Mutations in a nanobody directed at a Meliponini NPC2-like protein

The starting design is a nanobody (VHH) modelled against an NPC2-like protein from Meliponini, which it meets with its CDR loops and part of its framework. All structures and binding effects described here are computed and would need to be checked by experiment.

Target sequence: MSKTVCELIPNTNTTIKIGFTIDKDVSKVTAVVHGIIMNISIPFPLPNPNACETADSGIQCPLKKGDTLYYKNTLTVLKSYPKVNVIVKWQLKDENNEDIICVLIPSRIK

Starting design: EVQLVESGGGVVQPGGSLRLSCVASRITSGVALMAWYRQTPGNQRDWLATIIKGYYKDYADSVKGRFTVSRDNAKNTVYLQMNSLRPEDTALYYCRDFKYDYWGQGTLVTVSS

Structure prediction before any mutation:
Amino acid sequence: MSKTVCELIPNTNTTIKIGFTIDKDVSKVTAVVHGIIMNISIPFPLPNPNACETADSGIQCPLKKGDTLYYKNTLTVLKSYPKVNVIVKWQLKDENNEDIICVLIPSRIK
Amino acid sequence: EVQLVESGGGVVQPGGSLRLSCVASRITSGVALMAWYRQTPGNQRDWLATIIKGYYKDYADSVKGRFTVSRDNAKNTVYLQMNSLRPEDTALYYCRDFKYDYWGQGTLVTVSS
């Protein structure tokens, strides 16, 4: 968990980079993102949720147990979102919809 | 499982007022984070106002001072009070629930002399 608050500027892209070591063989990687605002979990739909098929994602499927990977993607925040602190929950899920990683990113929507 | 229904649209003269309603039905938890949008033909939906839990409120610059968002938790209803209406406010108005990512079907507001 990062102690630095990530600033999210509406209508701009913010790059998210997550490093991890995979603990199982995985054939599919799907990104699922939520924003937690005032204890309300709000989905952030991604245009490119399939990391295996996302250019420059850092993920080339299949993944082997023991691989160290650096997942990369962008987050775009709508003007309609409140200008408050948000915890961005970024999950990568395997083919069984089970978590590979779950990262909480303290952020502020400006 | 959640349905959002907008109402209160109609025809009004410039300078007039309307109050739109967005009723959330078939939901037990209420509408915690809601927003209002509007859309003119050929354009994307424009954000107007956001309300969280009844006390956080924010507005687009184009409507700030003229539009007010509010809610009645007992009725699972969010309101958009629109004052000092202008012809450019003519649009189809939508409410949106962010938690379940639902949209209503819209209510038409026409401002014409």

Numbering is sequential along each chain, without an antibody scheme. The binder's Leu33 (CDR1) and Phe98 (CDR3) rest on target Ile42, while its framework residues Tyr37 and Trp47 meet target Ser80. CDR2 spans target Met38, Ile40 and the loop from Ser80 to Val84. Each step mutates the incumbent, the best design so far, and is compared with it.

Step 1. K99R leaves predicted binding essentially unchanged, and the starting design stays the incumbent. At this CDR3 position, lysine and arginine both lie against target Ile40. Each offers a long aliphatic stem with a positive tip, which probably makes them interchangeable here.

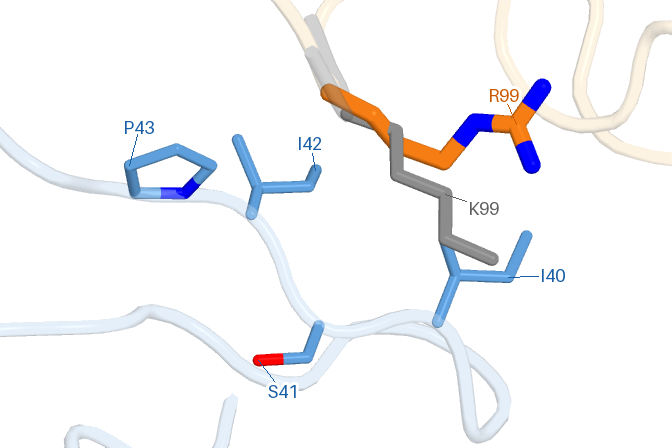
K99R near target Ile40, Ile42 and Pro43, with the old side chain gray, the new one orange and target residues blue. The close-ups each come from a single predicted structure, whose polar contacts are dashed; a bond that most other predictions lack is treated as absent in the text.

Step 2. Y56A, F98Y and D101P together score below the incumbent. Alanine removes the CDR2 ring that covers target Pro82 and Val84. In CDR3, tyrosine adds a hydroxyl to the ring touching target Ile42, Ser80 and Tyr81, and proline constrains the backbone near target Pro45. The variant cannot be placed reliably, and the cause is unresolved.

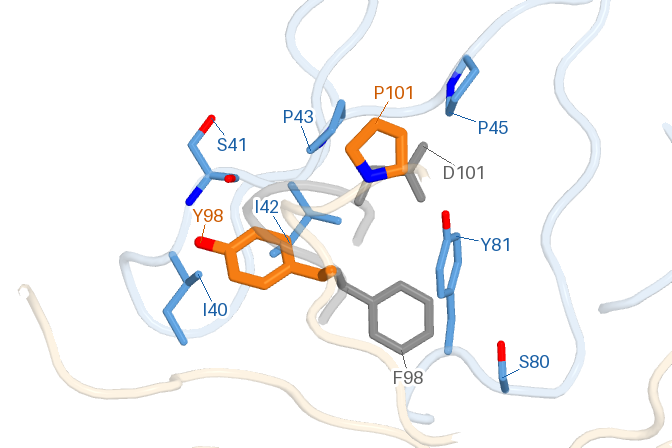
F98Y and D101P laid onto the incumbent's pose, near target Ile42, Pro45, Ser80 and Tyr81.

Step 3. I52Y is predicted to be very harmful. Ile52 in CDR2 sits against target Met38 and Pro82, both nonpolar partners. No dependable binding mode emerges with tyrosine, whose large, rigid ring may not fit the space.

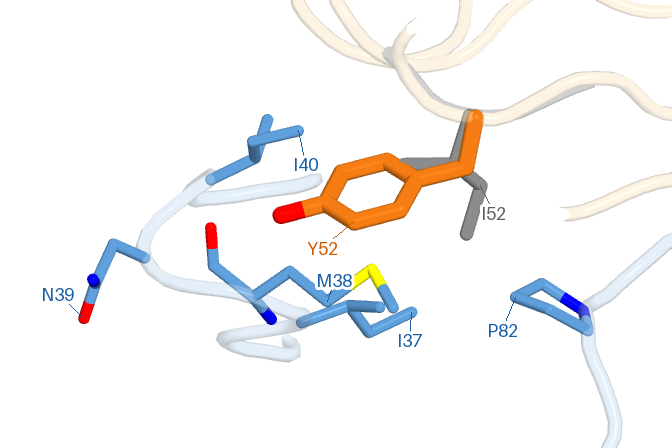
I52Y overlaid on the incumbent's pose, near target Ile37, Met38 and Pro82.

Step 4. With K53G, Y55N and Y56N, predicted binding is greatly reduced. In the incumbent's CDR2, Lys53 hydrogen-bonds to the backbone of target Met38, Tyr55 leans on that methionine, and Tyr56 covers target Pro82 and Val84. The variant's placement is uncertain, plausibly because glycine and asparagine offer so little nonpolar surface.

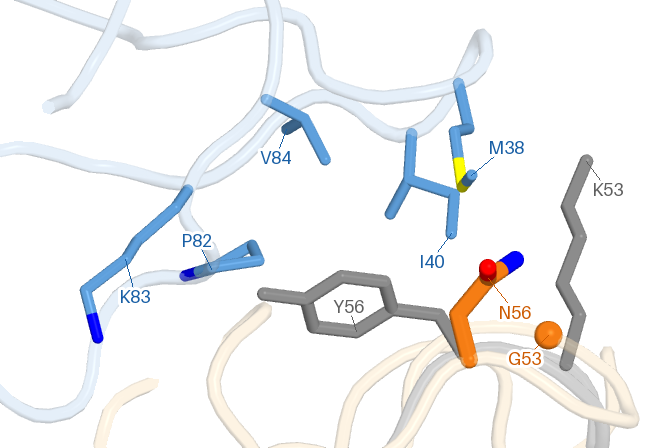
Y56N and K53G laid onto the incumbent's pose, near target Met38, Ile40, Pro82 and Val84.

Step 5. The combination of L33Y, Y55A and Y56W scores far below the incumbent. It enlarges the side chains facing target Ile42 and Pro82 and removes the ring beside target Met38. Crowding and lost packing could both contribute, but without a reliable model they cannot be separated.

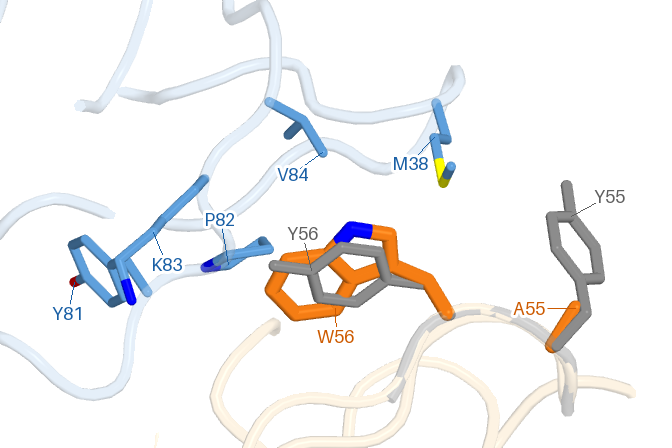
Y56W and Y55A overlaid on the incumbent's pose, near target Met38, Pro82 and Val84.

Step 6. L33R, Y56D and F98L are predicted to destabilize the complex severely. Charged groups replace side chains that rest on target Ile42, Pro82 and Val84, and the ring against target Tyr81 disappears. The variant has no well-defined position, and the cost of burying charge on a nonpolar surface is one possible reason.

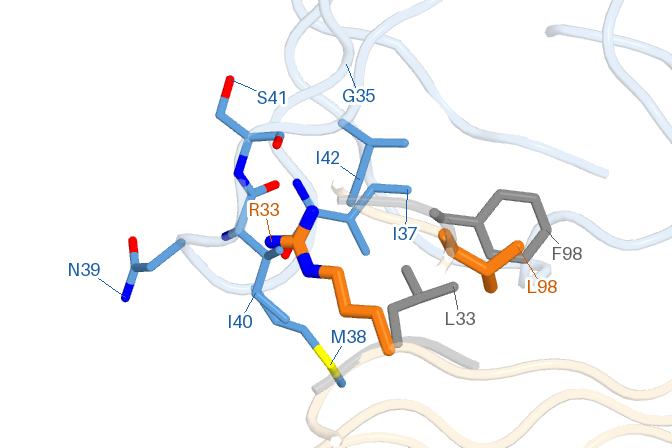
F98L and L33R laid onto the incumbent's pose, near target Ile37, Ile40 and Ile42.

Step 7. L33R, Y56K and F98Y score far below the incumbent. Arginine again replaces the leucine on target Ile42, lysine brings a like charge toward target Lys83, and the ring beside target Tyr81 gains a hydroxyl. No trustworthy pose results. Neither charge at binder position 56 has succeeded, although the accompanying mutations obscure its role.

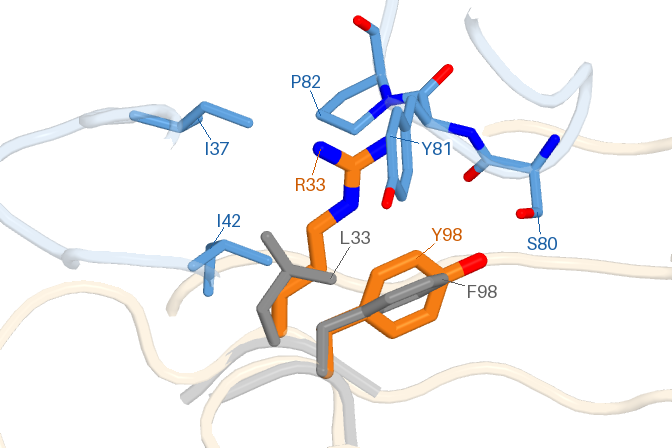
L33R and F98Y overlaid on the incumbent's pose, near target Ile42, Ser80 and Tyr81.

Step 8. K53G alone is predicted to be harmful. Lys53 touches target Ile40 and hydrogen-bonds to the backbone of target Met38. Glycine removes the side chain and may loosen CDR2, either of which could explain why the variant's placement is unclear.

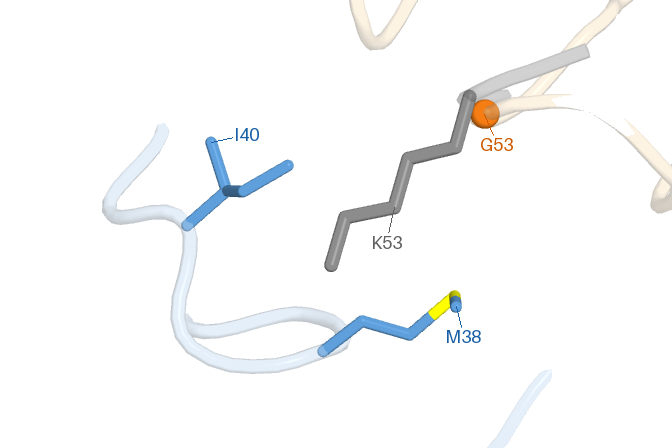
K53G beside target Met38 and Ile40.

Step 9. With G30N, K99Q and D101Y, predicted binding is improved, and this variant becomes the incumbent. Asp101 in CDR3 only grazes target Pro45, whereas Tyr101 lies against target Pro43 and Pro45 and hydrogen-bonds to the Pro43 backbone. Aromatic rings pair well with proline, so this is the likeliest source of the gain, though the step does not isolate it. Elsewhere in the binder, position 30 makes no lasting contact before or after, Gln99 leaves target Ile40 and merely brushes Ser41 to Pro43, and Lys53 loses its bond to target Met38.

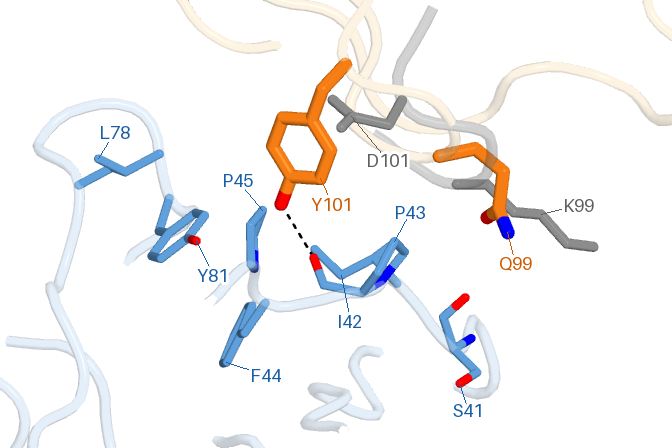
D101Y and K99Q near target Ile42, Pro43, Pro45 and Tyr81.

Step 10. F98Q is predicted to destabilize the complex strongly. Phe98 fits against target Ile42, Ser80 and Tyr81, while the glutamine variant has no reliable pose. A flexible polar amide probably cannot replace the ring's broad hydrophobic face.

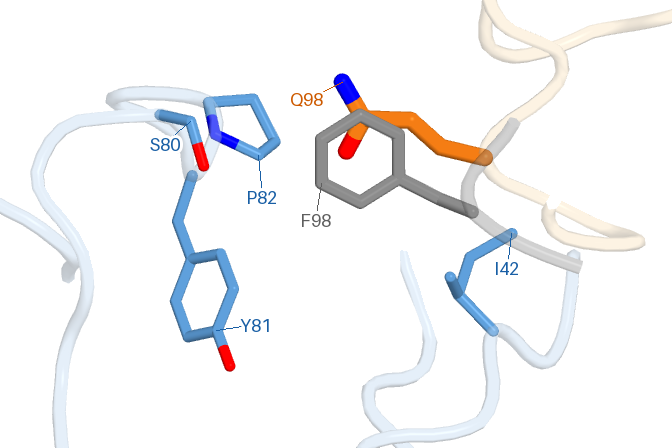
F98Q near target Ile42, Ser80 and Tyr81.

Step 11. The reversion Y101D scores far below the incumbent. It removes the ring on target Pro43 and Pro45 and leaves the binder's position uncertain. Because the binder retains Asn30 and Gln99, this isolates Tyr101 as important to the design from step 9.

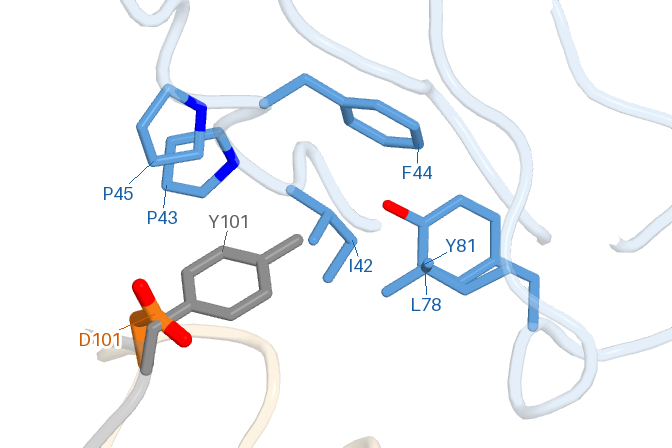
Y101D near target Pro43, Pro45 and Tyr81.

Step 12. L33M is predicted to be helpful and is carried forward. Leucine and methionine both touch target Ile42 and Pro82, and the binder's Ala32 loses contact with target Ile40, so the contacts do not explain the gain. The unbranched methionine may simply adapt better to this nonpolar surface.

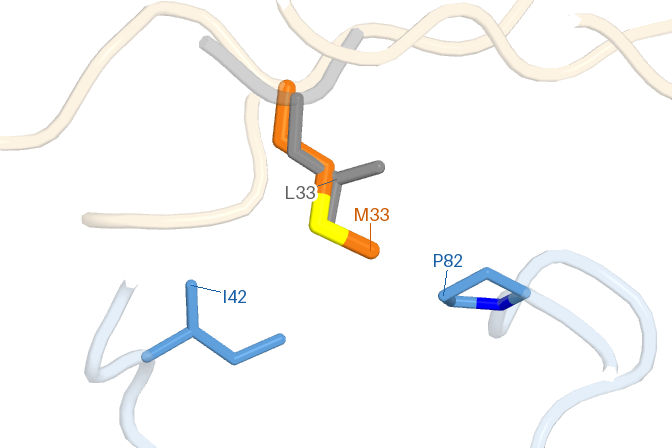
L33M beside target Ile42 and Pro82.

Step 13. V31F, Y56F and R96D sharply reduce predicted binding. Tyr56 hydrogen-bonds to the backbone of target Lys83, a bond that phenylalanine, lacking the hydroxyl, may forfeit. However, the binder also gains bulk at position 31, which has no stable contact, and reverses charge at position 96, which skims target Leu78. With no dependable pose, any of these could be responsible.

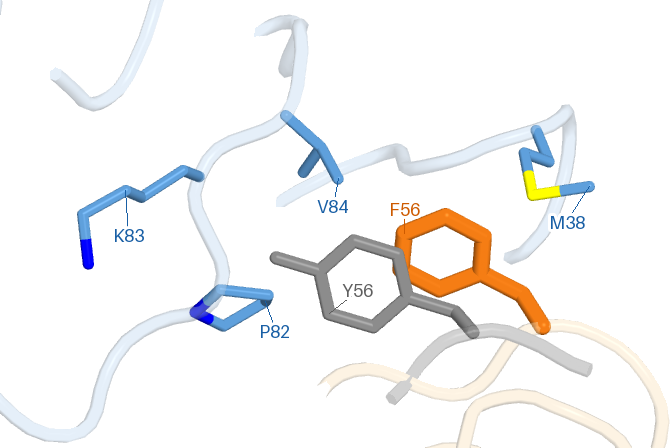
Y56F near target Met38, Pro82, Lys83 and Val84.

Step 14. I52V scores above the incumbent and is kept. Valine preserves the contacts with target Met38 and Pro82, and the binder's Met33 now reaches target Ile37. Taken with the tyrosine in step 3, this suggests a tight site where a smaller hydrophobic residue lets its neighbors settle closer.

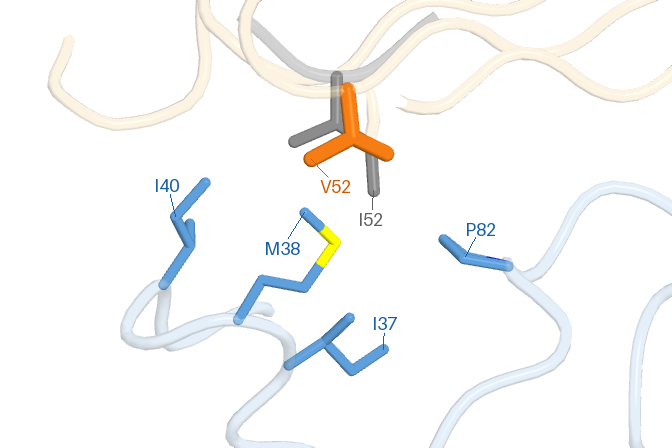
I52V near target Ile37, Met38, Ile40 and Pro82.

Step 15. Together, M33A, F98L and Y101D are predicted to be very harmful. They shorten the side chain spanning target Ile37, Ile40, Ile42 and Pro82 and remove the CDR3 rings against target Tyr81. The variant cannot be positioned with confidence. Y101D alone causes a large drop in step 11, so the share of the other mutations is unknown.

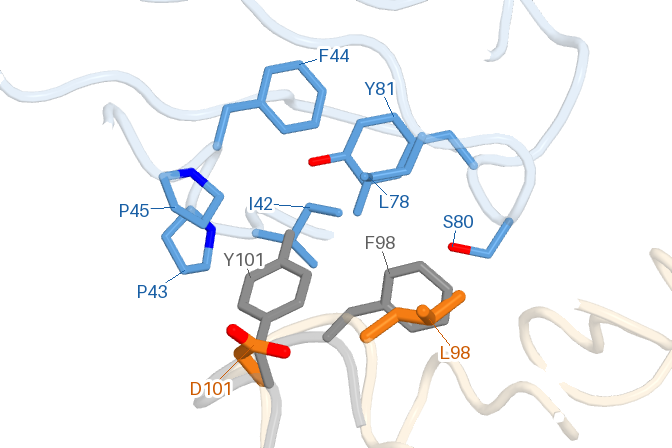
Y101D and F98L laid onto the incumbent's pose, near target Ile42, Pro43, Pro45 and Tyr81.

Step 16. With F98S, predicted binding is greatly reduced. Serine hydrogen-bonds to target Ser80 but gives up the ring's packing, including that against target Ile42 and Tyr81. The binder's Met33 also loses target Ile37 and Ile40, and its Val52 loses target Met38. The ring therefore appears to support the surrounding interface in a way that a hydrogen bond does not.

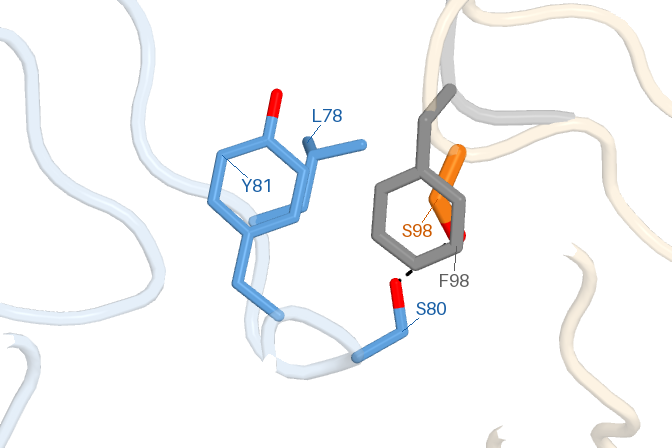
F98S near target Leu78, Ser80 and Tyr81, with the incumbent laid onto the new pose.

Step 17. D58Y is predicted to destabilize the complex markedly. Asp58 in CDR2 forms a salt bridge with target Lys83, which neutral tyrosine cannot maintain. The variant lacks a reliable binding mode, probably through the lost charge pairing, although added bulk may contribute.

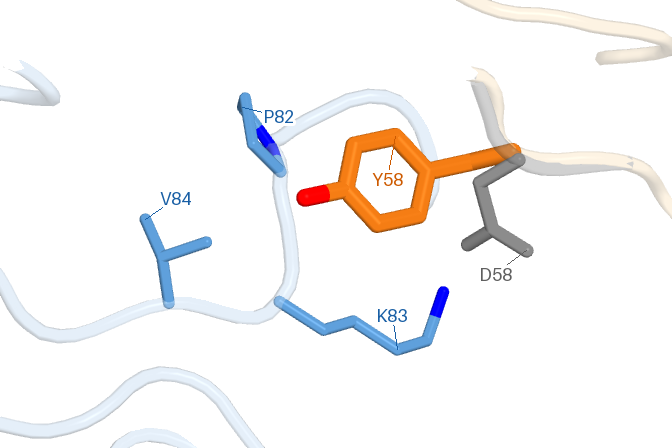
D58Y overlaid on the incumbent's pose, near target Pro82, Lys83 and Val84.

Step 18. N30D scores far below the incumbent. Neither residue at this CDR1 position holds a persistent contact. The binder's Tyr101 loses its packing against target Tyr81, while its Lys53 gains packing against target Met38. The new negative charge may act indirectly, but these shifts do not clearly explain so large a drop.

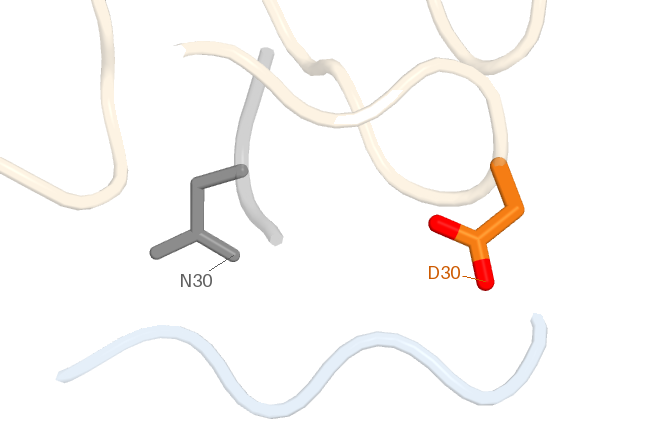
N30D with the incumbent laid onto the new pose and no target residue close enough to draw.

The best design overall is the incumbent from step 14, carrying G30N, L33M, I52V, K99Q and D101Y. It scores far above the starting design, and its interface is predicted with confidence.

Final design: EVQLVESGGGVVQPGGSLRLSCVASRITSNVAMMAWYRQTPGNQRDWLATIVKGYYKDYADSVKGRFTVSRDNAKNTVYLQMNSLRPEDTALYYCRDFQYYYWGQGTLVTVSS

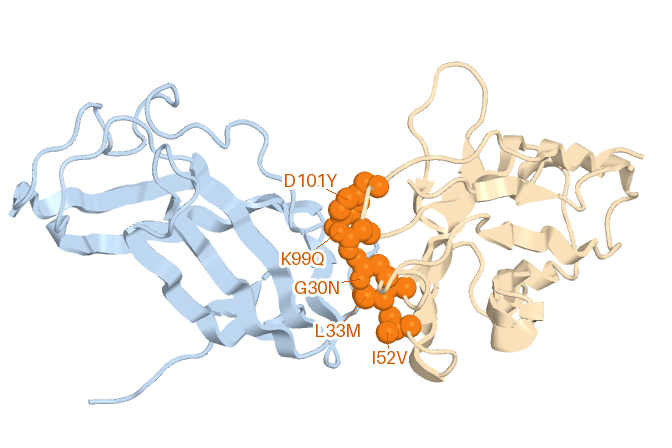
The whole final complex, with the target pale blue, the binder pale orange and side chains that differ from the start as orange spheres.

The predictions favor a binder that covers the target's nonpolar residues from Ile37 to Pro45, along with Tyr81 and Pro82, using closely fitted hydrophobic side chains. In CDR3 they favor aromatic rings: Phe98 against target Ile42 and Tyr81, and Tyr101 against target Pro43 and Pro45, with hydrogen bonds to the Pro43 backbone and Tyr81. They also prefer a flexible methionine at binder position 33, a compact valine at 52, lysine over glycine at 53, and an aspartate at 58 to pair with target Lys83.

The modelled interface also keeps hydrogen bonds from the binder's Tyr37 and Thr50 to target Ser80, which are untested, and packing by its Tyr55 and Tyr56, which are changed only in combinations that score lower. The predictions argue against polar replacements for the ring at binder position 98, aspartate at 101 or 30, a bulky ring at 52, and loss of the salt bridge at 58.